# A nanobody against a DUF4325 domain-containing protein

A phenylalanine at the end of a helix marks this site on a DUF4325 domain-containing protein from Vibrionaceae. Around it lie a leucine, acidic and basic side chains, and the target's N-terminus. All structures and binding outcomes here are computed, and none has been measured.

Target: MIMKTKIAINKSDLASRRTASVERKALEEAILFGDAVEVDLESVNSISESYSDELFGVLVAKHGLDAFVKQVTILNAKESILRSIAKVIQRREIERKKPFETAENVAMA

Starting nanobody: QVQLQESGGGLVQAGGSLRLSCAASGNTRIIYGMGWYRQAPGKEREFVAAINRDGFTLYADSVKGRFTISRDNAKNTVYLQMNSLKPEDTAVYYCASGSRGYWGQGTQVTVSS

Numbering runs sequentially along each chain, without an antibody scheme. Initially, binder Y37 and A50 meet that phenylalanine, target F33, while Y37 also hydrogen-bonds to target E29 and binder D61 forms a salt bridge with target K25. Every swap is in the binder, and each design builds on the best so far, called the reference.

## Design 1: F56I/R100K

F56I/R100K, placed in the starting nanobody, shifts predicted binding favorably. In CDR2, F56 lay against target H63, and the branched isoleucine reaches K62 as well. In CDR3, K100 settles against target M3, which arginine only grazed. Binder Y32 and F47 gain contact with target F33, although S99 loses its backbone hydrogen bond there. Closer nonpolar packing may explain the gain, and the pair enters the reference.

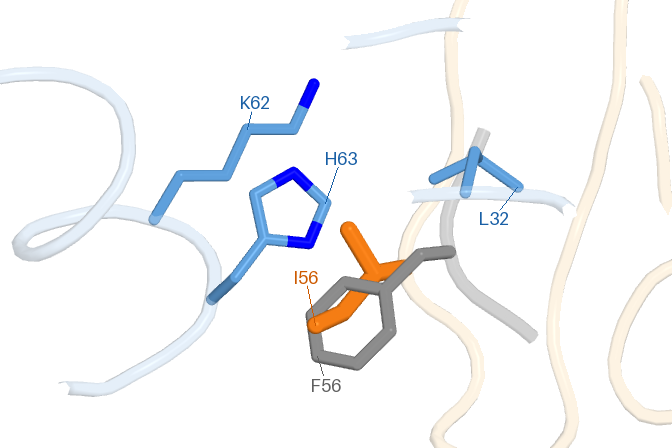
F56I beside target L32, K62 and H63, with the old side chain gray, the new one orange and target residues blue. Only one of the repeated predictions is pictured each time, with dashes for its possible hydrogen bonds; the description keeps to bonds found in a majority of the models.

## Design 2: G33F/N52V/I56D

For G33F/N52V/I56D, the computed verdict is strongly unfavorable, and the reference stays. No reliable complex emerges, so explanations rest on the old contacts. Binder G33 in CDR1 skims target L32 and F33, where a ring may not fit. Valine changes the binder's contact with target L32, and aspartate puts charge where I56 supplied nonpolar surface.

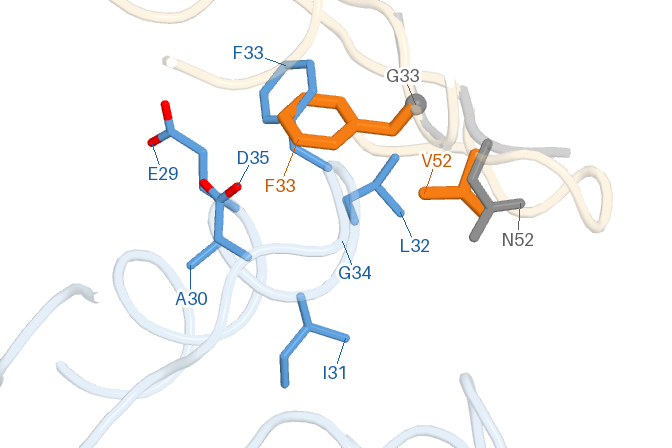
G33F and N52V overlaid on the reference pose near target L32, F33 and G34.

## Design 3: G33R/L58K/G98S

Against the reference, G33R/L58K/G98S sharply lowers predicted affinity and is discarded. Binder L58 in CDR2 rests on target E28, E29 and L32, so lysine might seem a match for the acids. However, both replaced glycines border target F33, and crowding could outweigh any attraction. Without a dependable pose, the causes cannot be separated.

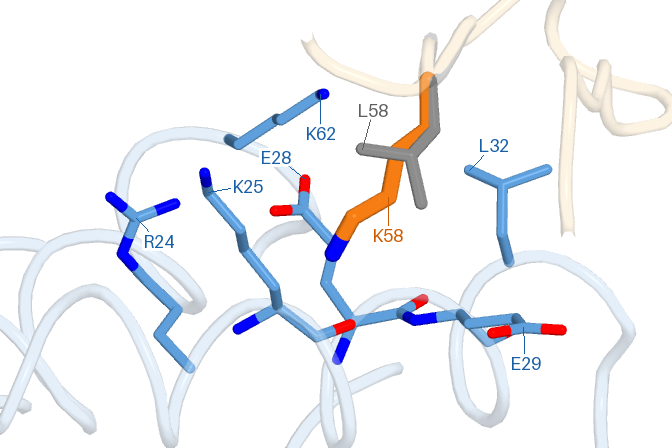
L58K overlaid on the reference pose near target K25, E28, E29 and L32.

## Design 4: G35L/I56R/G98A

G35L/I56R/G98A shifts modelled binding very unfavorably and is dropped, its placement uncertain. Binder G35 and G98 lie at the edge of target F33, so added side chains may take space the ring needs. Arginine at 56 also brings positive charge toward target K62.

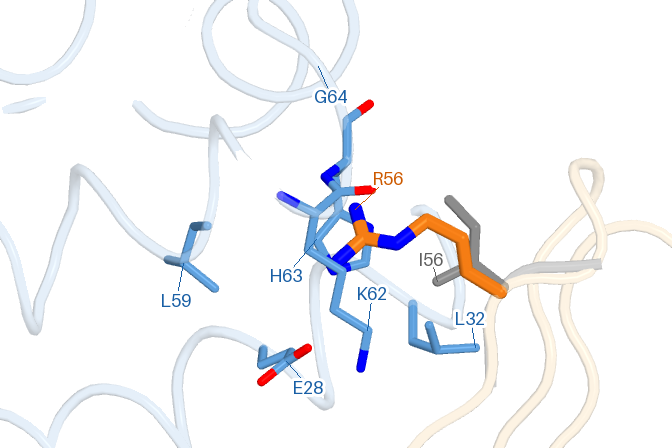
I56R overlaid on the reference pose near target L32, K62 and H63.

## Design 5: G33M/A50I/N52Q

Looking at G33M/A50I/N52Q, the predicted verdict is heavily unfavorable, so the reference holds. All three swaps enlarge binder residues facing target L32, and G33 and A50 also adjoin target F33. The complex cannot be modelled with confidence, plausibly because these protruding target side chains need a hollow to sit in.

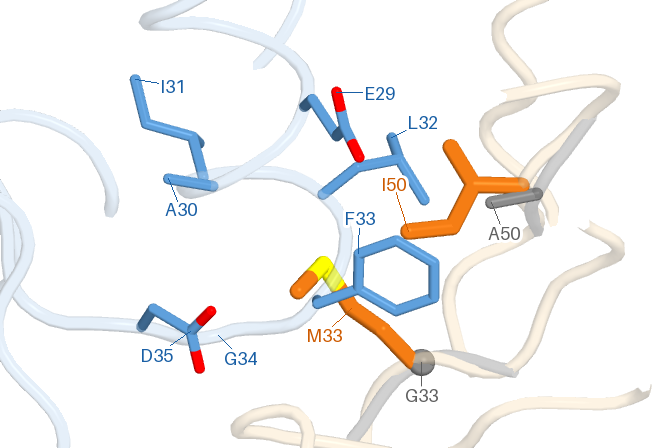
G33M and A50I overlaid on the reference pose near target L32 and F33.

## Design 6: T57H/G98D/K100R

With the reference as baseline, T57H/G98D/K100R raises predicted affinity, and all three carry forward. The restored R100 trades lysine's contact with target M3 for salt bridges to E29 and D35 and packing against F33. Its broad, flat guanidinium group suits an aromatic ring flanked by acids. Binder H57 keeps threonine's backbone hydrogen bond to target K62, and D98, like glycine, only brushes F33.

Elsewhere, binder S99 regains its backbone bond to target F33 and hydrogen-bonds to D35, while A96 meets the ring and Y32 and F47 leave it. Arginine was present at the start without these salt bridges, so its new neighbors may help position it.

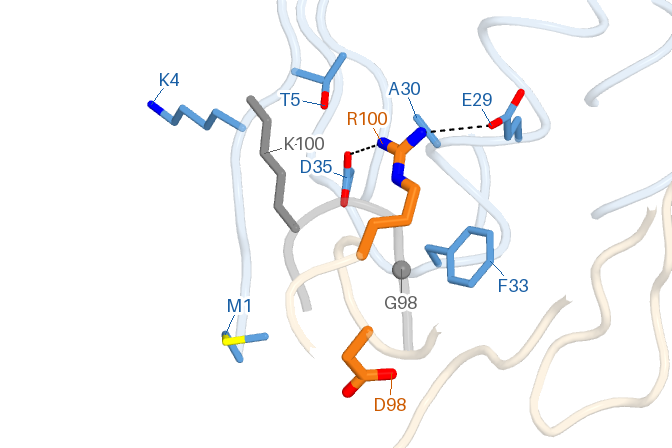
K100R and G98D with target E29, F33 and D35.

## Design 7: Y32T/G33I/A96Y

Y32T/G33I/A96Y moves predicted binding far in the unfavorable direction and is set aside without a credible pose. Threonine shrinks the CDR1 side chain that covered target L32 and G34. Isoleucine and tyrosine add bulk beside target F33, probably obstructing its approach.

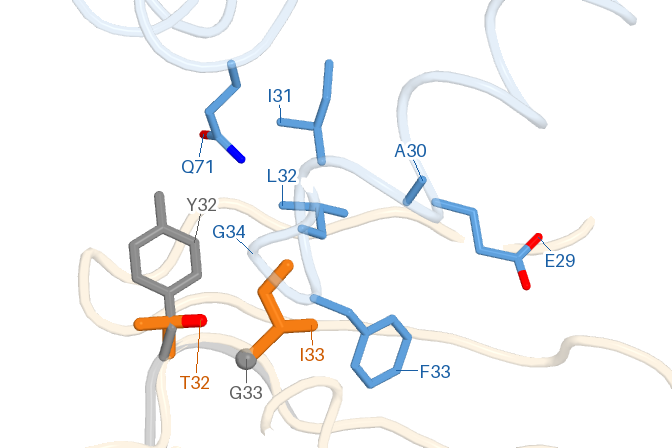
Y32T and G33I overlaid on the reference pose near target L32, F33 and G34.

## Design 8: G35V/I56Q/S99R

The computed verdict on G35V/I56Q/S99R is strongly unfavorable, leaving the reference unchanged. Binder S99 fits against target M3 and hydrogen-bonds to F33 and D35. Arginine could pair with D35 in principle, but may be too long here. Valine again fills the space at binder 35, and glutamine makes 56 polar. No trustworthy structure distinguishes these possibilities.

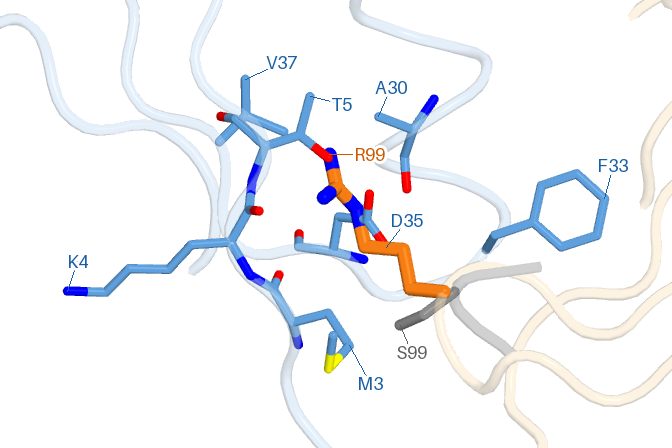
S99R overlaid on the reference pose near target M3, F33 and D35.

## Design 9: Y32G/G35H/N52D

Relative to the reference, Y32G/G35H/N52D greatly lowers expected affinity and is not kept. Its binding geometry is unresolved. Glycine removes the ring that lay over target L32 and G34, histidine may crowd target F33, and aspartate places a charge against target L32, where shedding water would be costly.

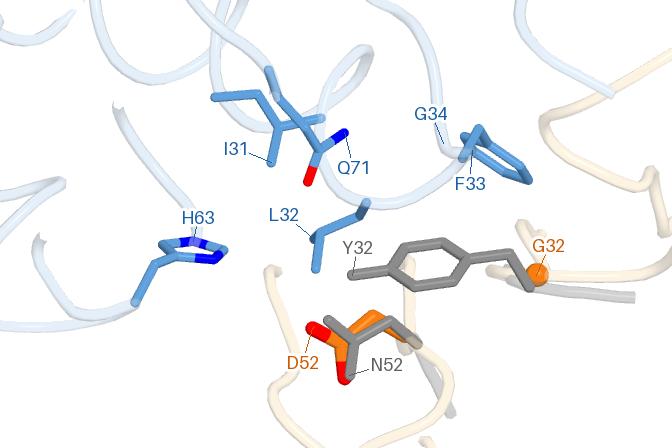
Y32G and N52D overlaid on the reference pose near target L32 and G34.

## Design 10: G35R/H57W/A96D

G35R/H57W/A96D shifts predicted binding steeply for the worse and is rejected, with no convincing docked arrangement. Binder G35 and A96 both border target F33, so the swaps probably bury charge beside a nonpolar ring. Binder H57 bonds to target K62 through the backbone, which tryptophan could in principle preserve.

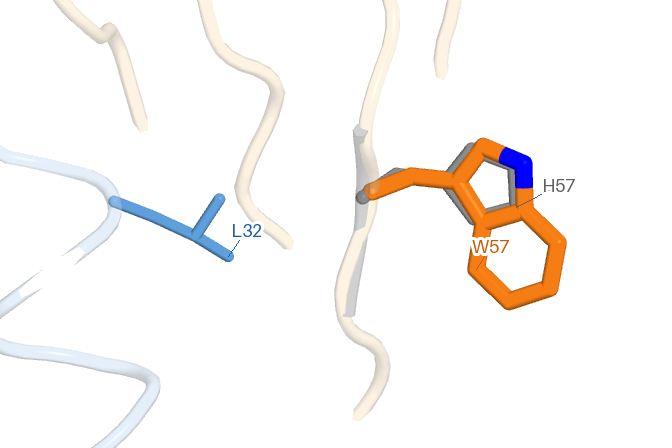
H57W overlaid on the reference pose with target L32.

## Design 11: Y32L/M34F/L58M

For Y32L/M34F/L58M, the modelled verdict is favorable, and this becomes the reference. Binder L32 keeps tyrosine's contact with target G34, and binder F34, like methionine, has only slight contact with target F33. The flexible M58 still lies along target K25, E28 and E29, presumably against their carbon stems. Positions 32 and 58 both lose contact with target L32, so the contacts do not explain the gain.

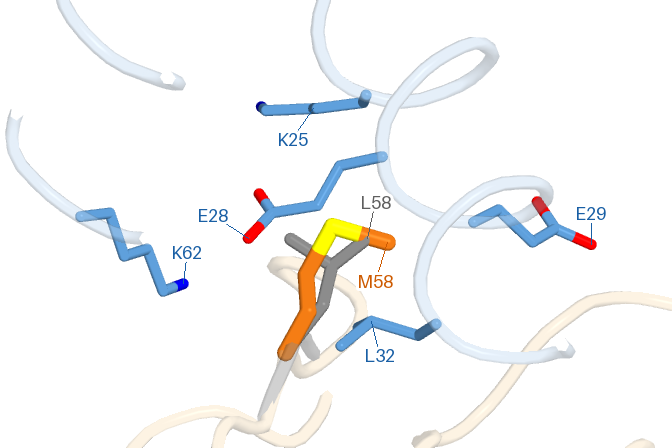
L58M with target K25, E28, E29 and L32.

## Design 12: L32R/M58L/G101L

Measured against the reference computationally, L32R/M58L/G101L keeps predicted affinity near baseline and is not adopted. Binder R32 retains target G34, adds I2 and hydrogen-bonds to the M1 backbone. Leucine at 58 gives up target K25 and E29 while gaining L32. In CDR3, L101 reaches target M1 and M3, where glycine had no stable contact. The N-terminal loop may be too mobile to reward these additions.

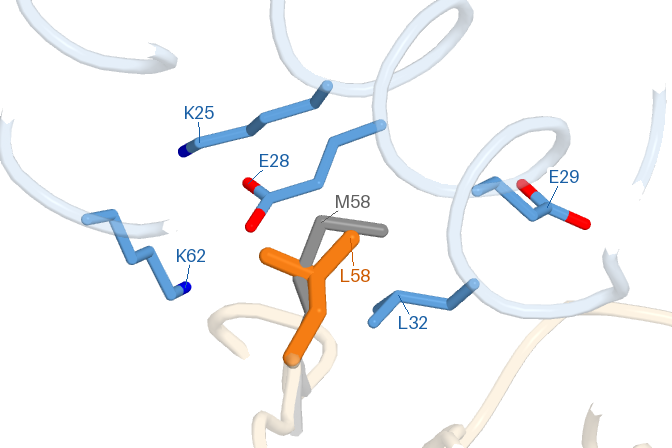
M58L with target K25, E28, E29 and L32.

## Design 13: L32R/F34M/S97I

L32R/F34M/S97I leaves predicted binding about where it was, so the reference stands. Binder R32 again adds target I2, this time hydrogen-bonding to the G34 backbone. Binder positions 34 and 97 remain at the fringe of target F33. Binder R100 gains target M3 and the K4 backbone, but S99 loses M3 and its backbone bond to F33. These changes may cancel.

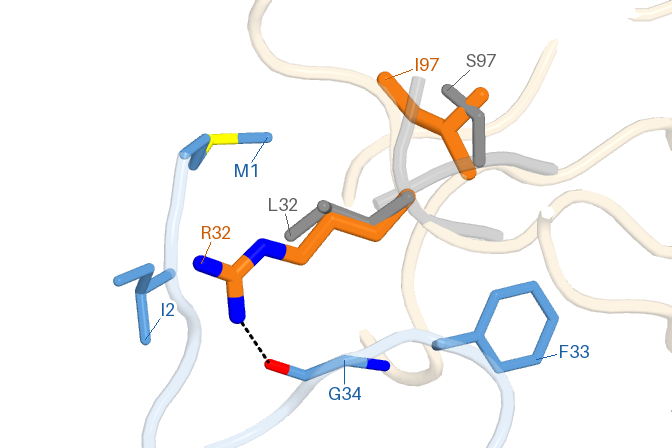
L32R and S97I with target I2, F33 and G34.

## Design 14: L32Q/I51L/R100L

Looking at L32Q/I51L/R100L, the predicted verdict is strongly unfavorable, and the design is dropped without a reliable pose. Leucine cannot make R100's salt bridges to target E29 and D35, the likeliest cost. The swaps at binder 32, against target G34, and binder 51, marginally near target L32, could also contribute.

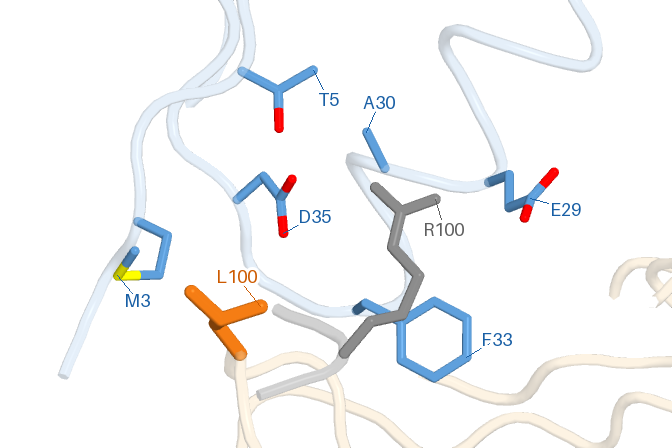
R100L overlaid on the reference pose near target E29, F33 and D35.

## Design 15: F34Y/I56T/R100P

Compared with the reference, F34Y/I56T/R100P drastically lowers computed affinity and is discarded, its position on the target uncertain. Proline removes R100's charge and constrains the backbone beside binder S99. Threonine offers less nonpolar surface to target L32, K62 and H63, while tyrosine adds a hydroxyl at a position with little target contact.

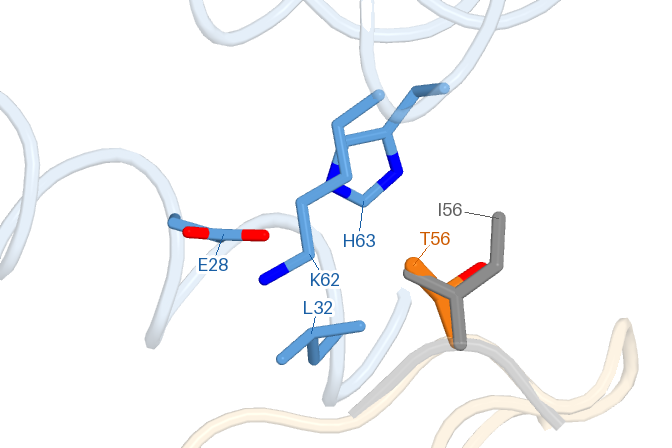
I56T overlaid on the reference pose near target L32, K62 and H63.

## Design 16: M58L/G101L

M58L/G101L leaves modelled binding essentially unchanged and is not carried forward. Leucine at 58 matches methionine's contacts with target K25, E28 and E29, and L101 adds target M3. Design 12 differs only by L32R and fares similarly, suggesting that arginine there adds little.

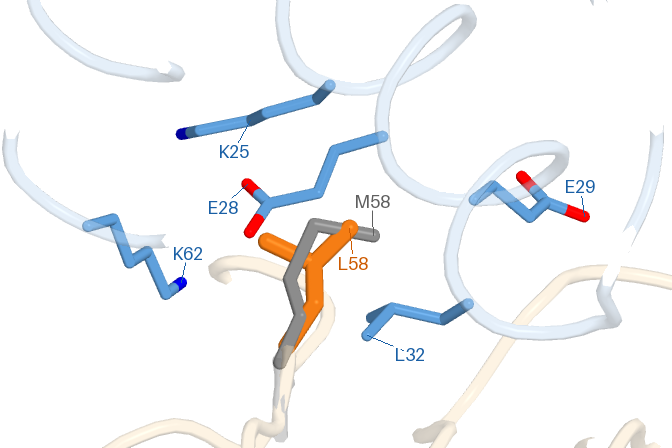
M58L beside target K25, E28 and E29.

## What this target wants

Design 11 is the best overall, with predicted binding far better than the start and a confidently modelled interface. It carries Y32L/M34F/F56I/T57H/L58M/G98D.

Final nanobody: QVQLQESGGGLVQAGGSLRLSCAASGNTRIILGFGWYRQAPGKEREFVAAINRDGIHMYADSVKGRFTISRDNAKNTVYLQMNSLKPEDTAVYYCASDSRGYWGQGTQVTVSS

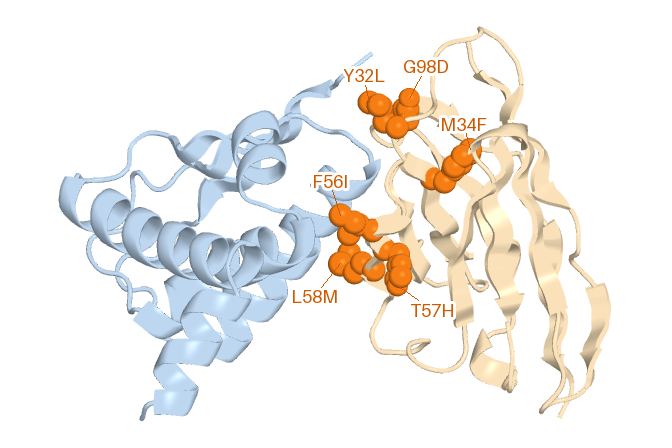
The final complex, with the target pale blue, the binder pale orange and side chains changed from the start as orange spheres.

The predictions favor room for target L32 and F33, with glycine at binder 33 and 35 and alanine at 50 and 96. Every design enlarging one of these fares far worse, though always alongside other swaps.

Around that hollow, they favor binder R100 between target E29 and D35, a small, hydrogen-bonding S99, Y37 against target E29 and F33, and D61 opposite target K25. In CDR2, they favor N52 beside target L32, a backbone bond from 57 to target K62, nonpolar isoleucine at 56, and methionine or leucine at 58. Binder 32 accommodates leucine, tyrosine or arginine over target G34.

The changes to avoid, by these predictions, are bulk or buried charge in the hollow, polar residues at 56 and loss of positive charge at 100. Extra contacts with the target's N-terminus bring no clear predicted benefit.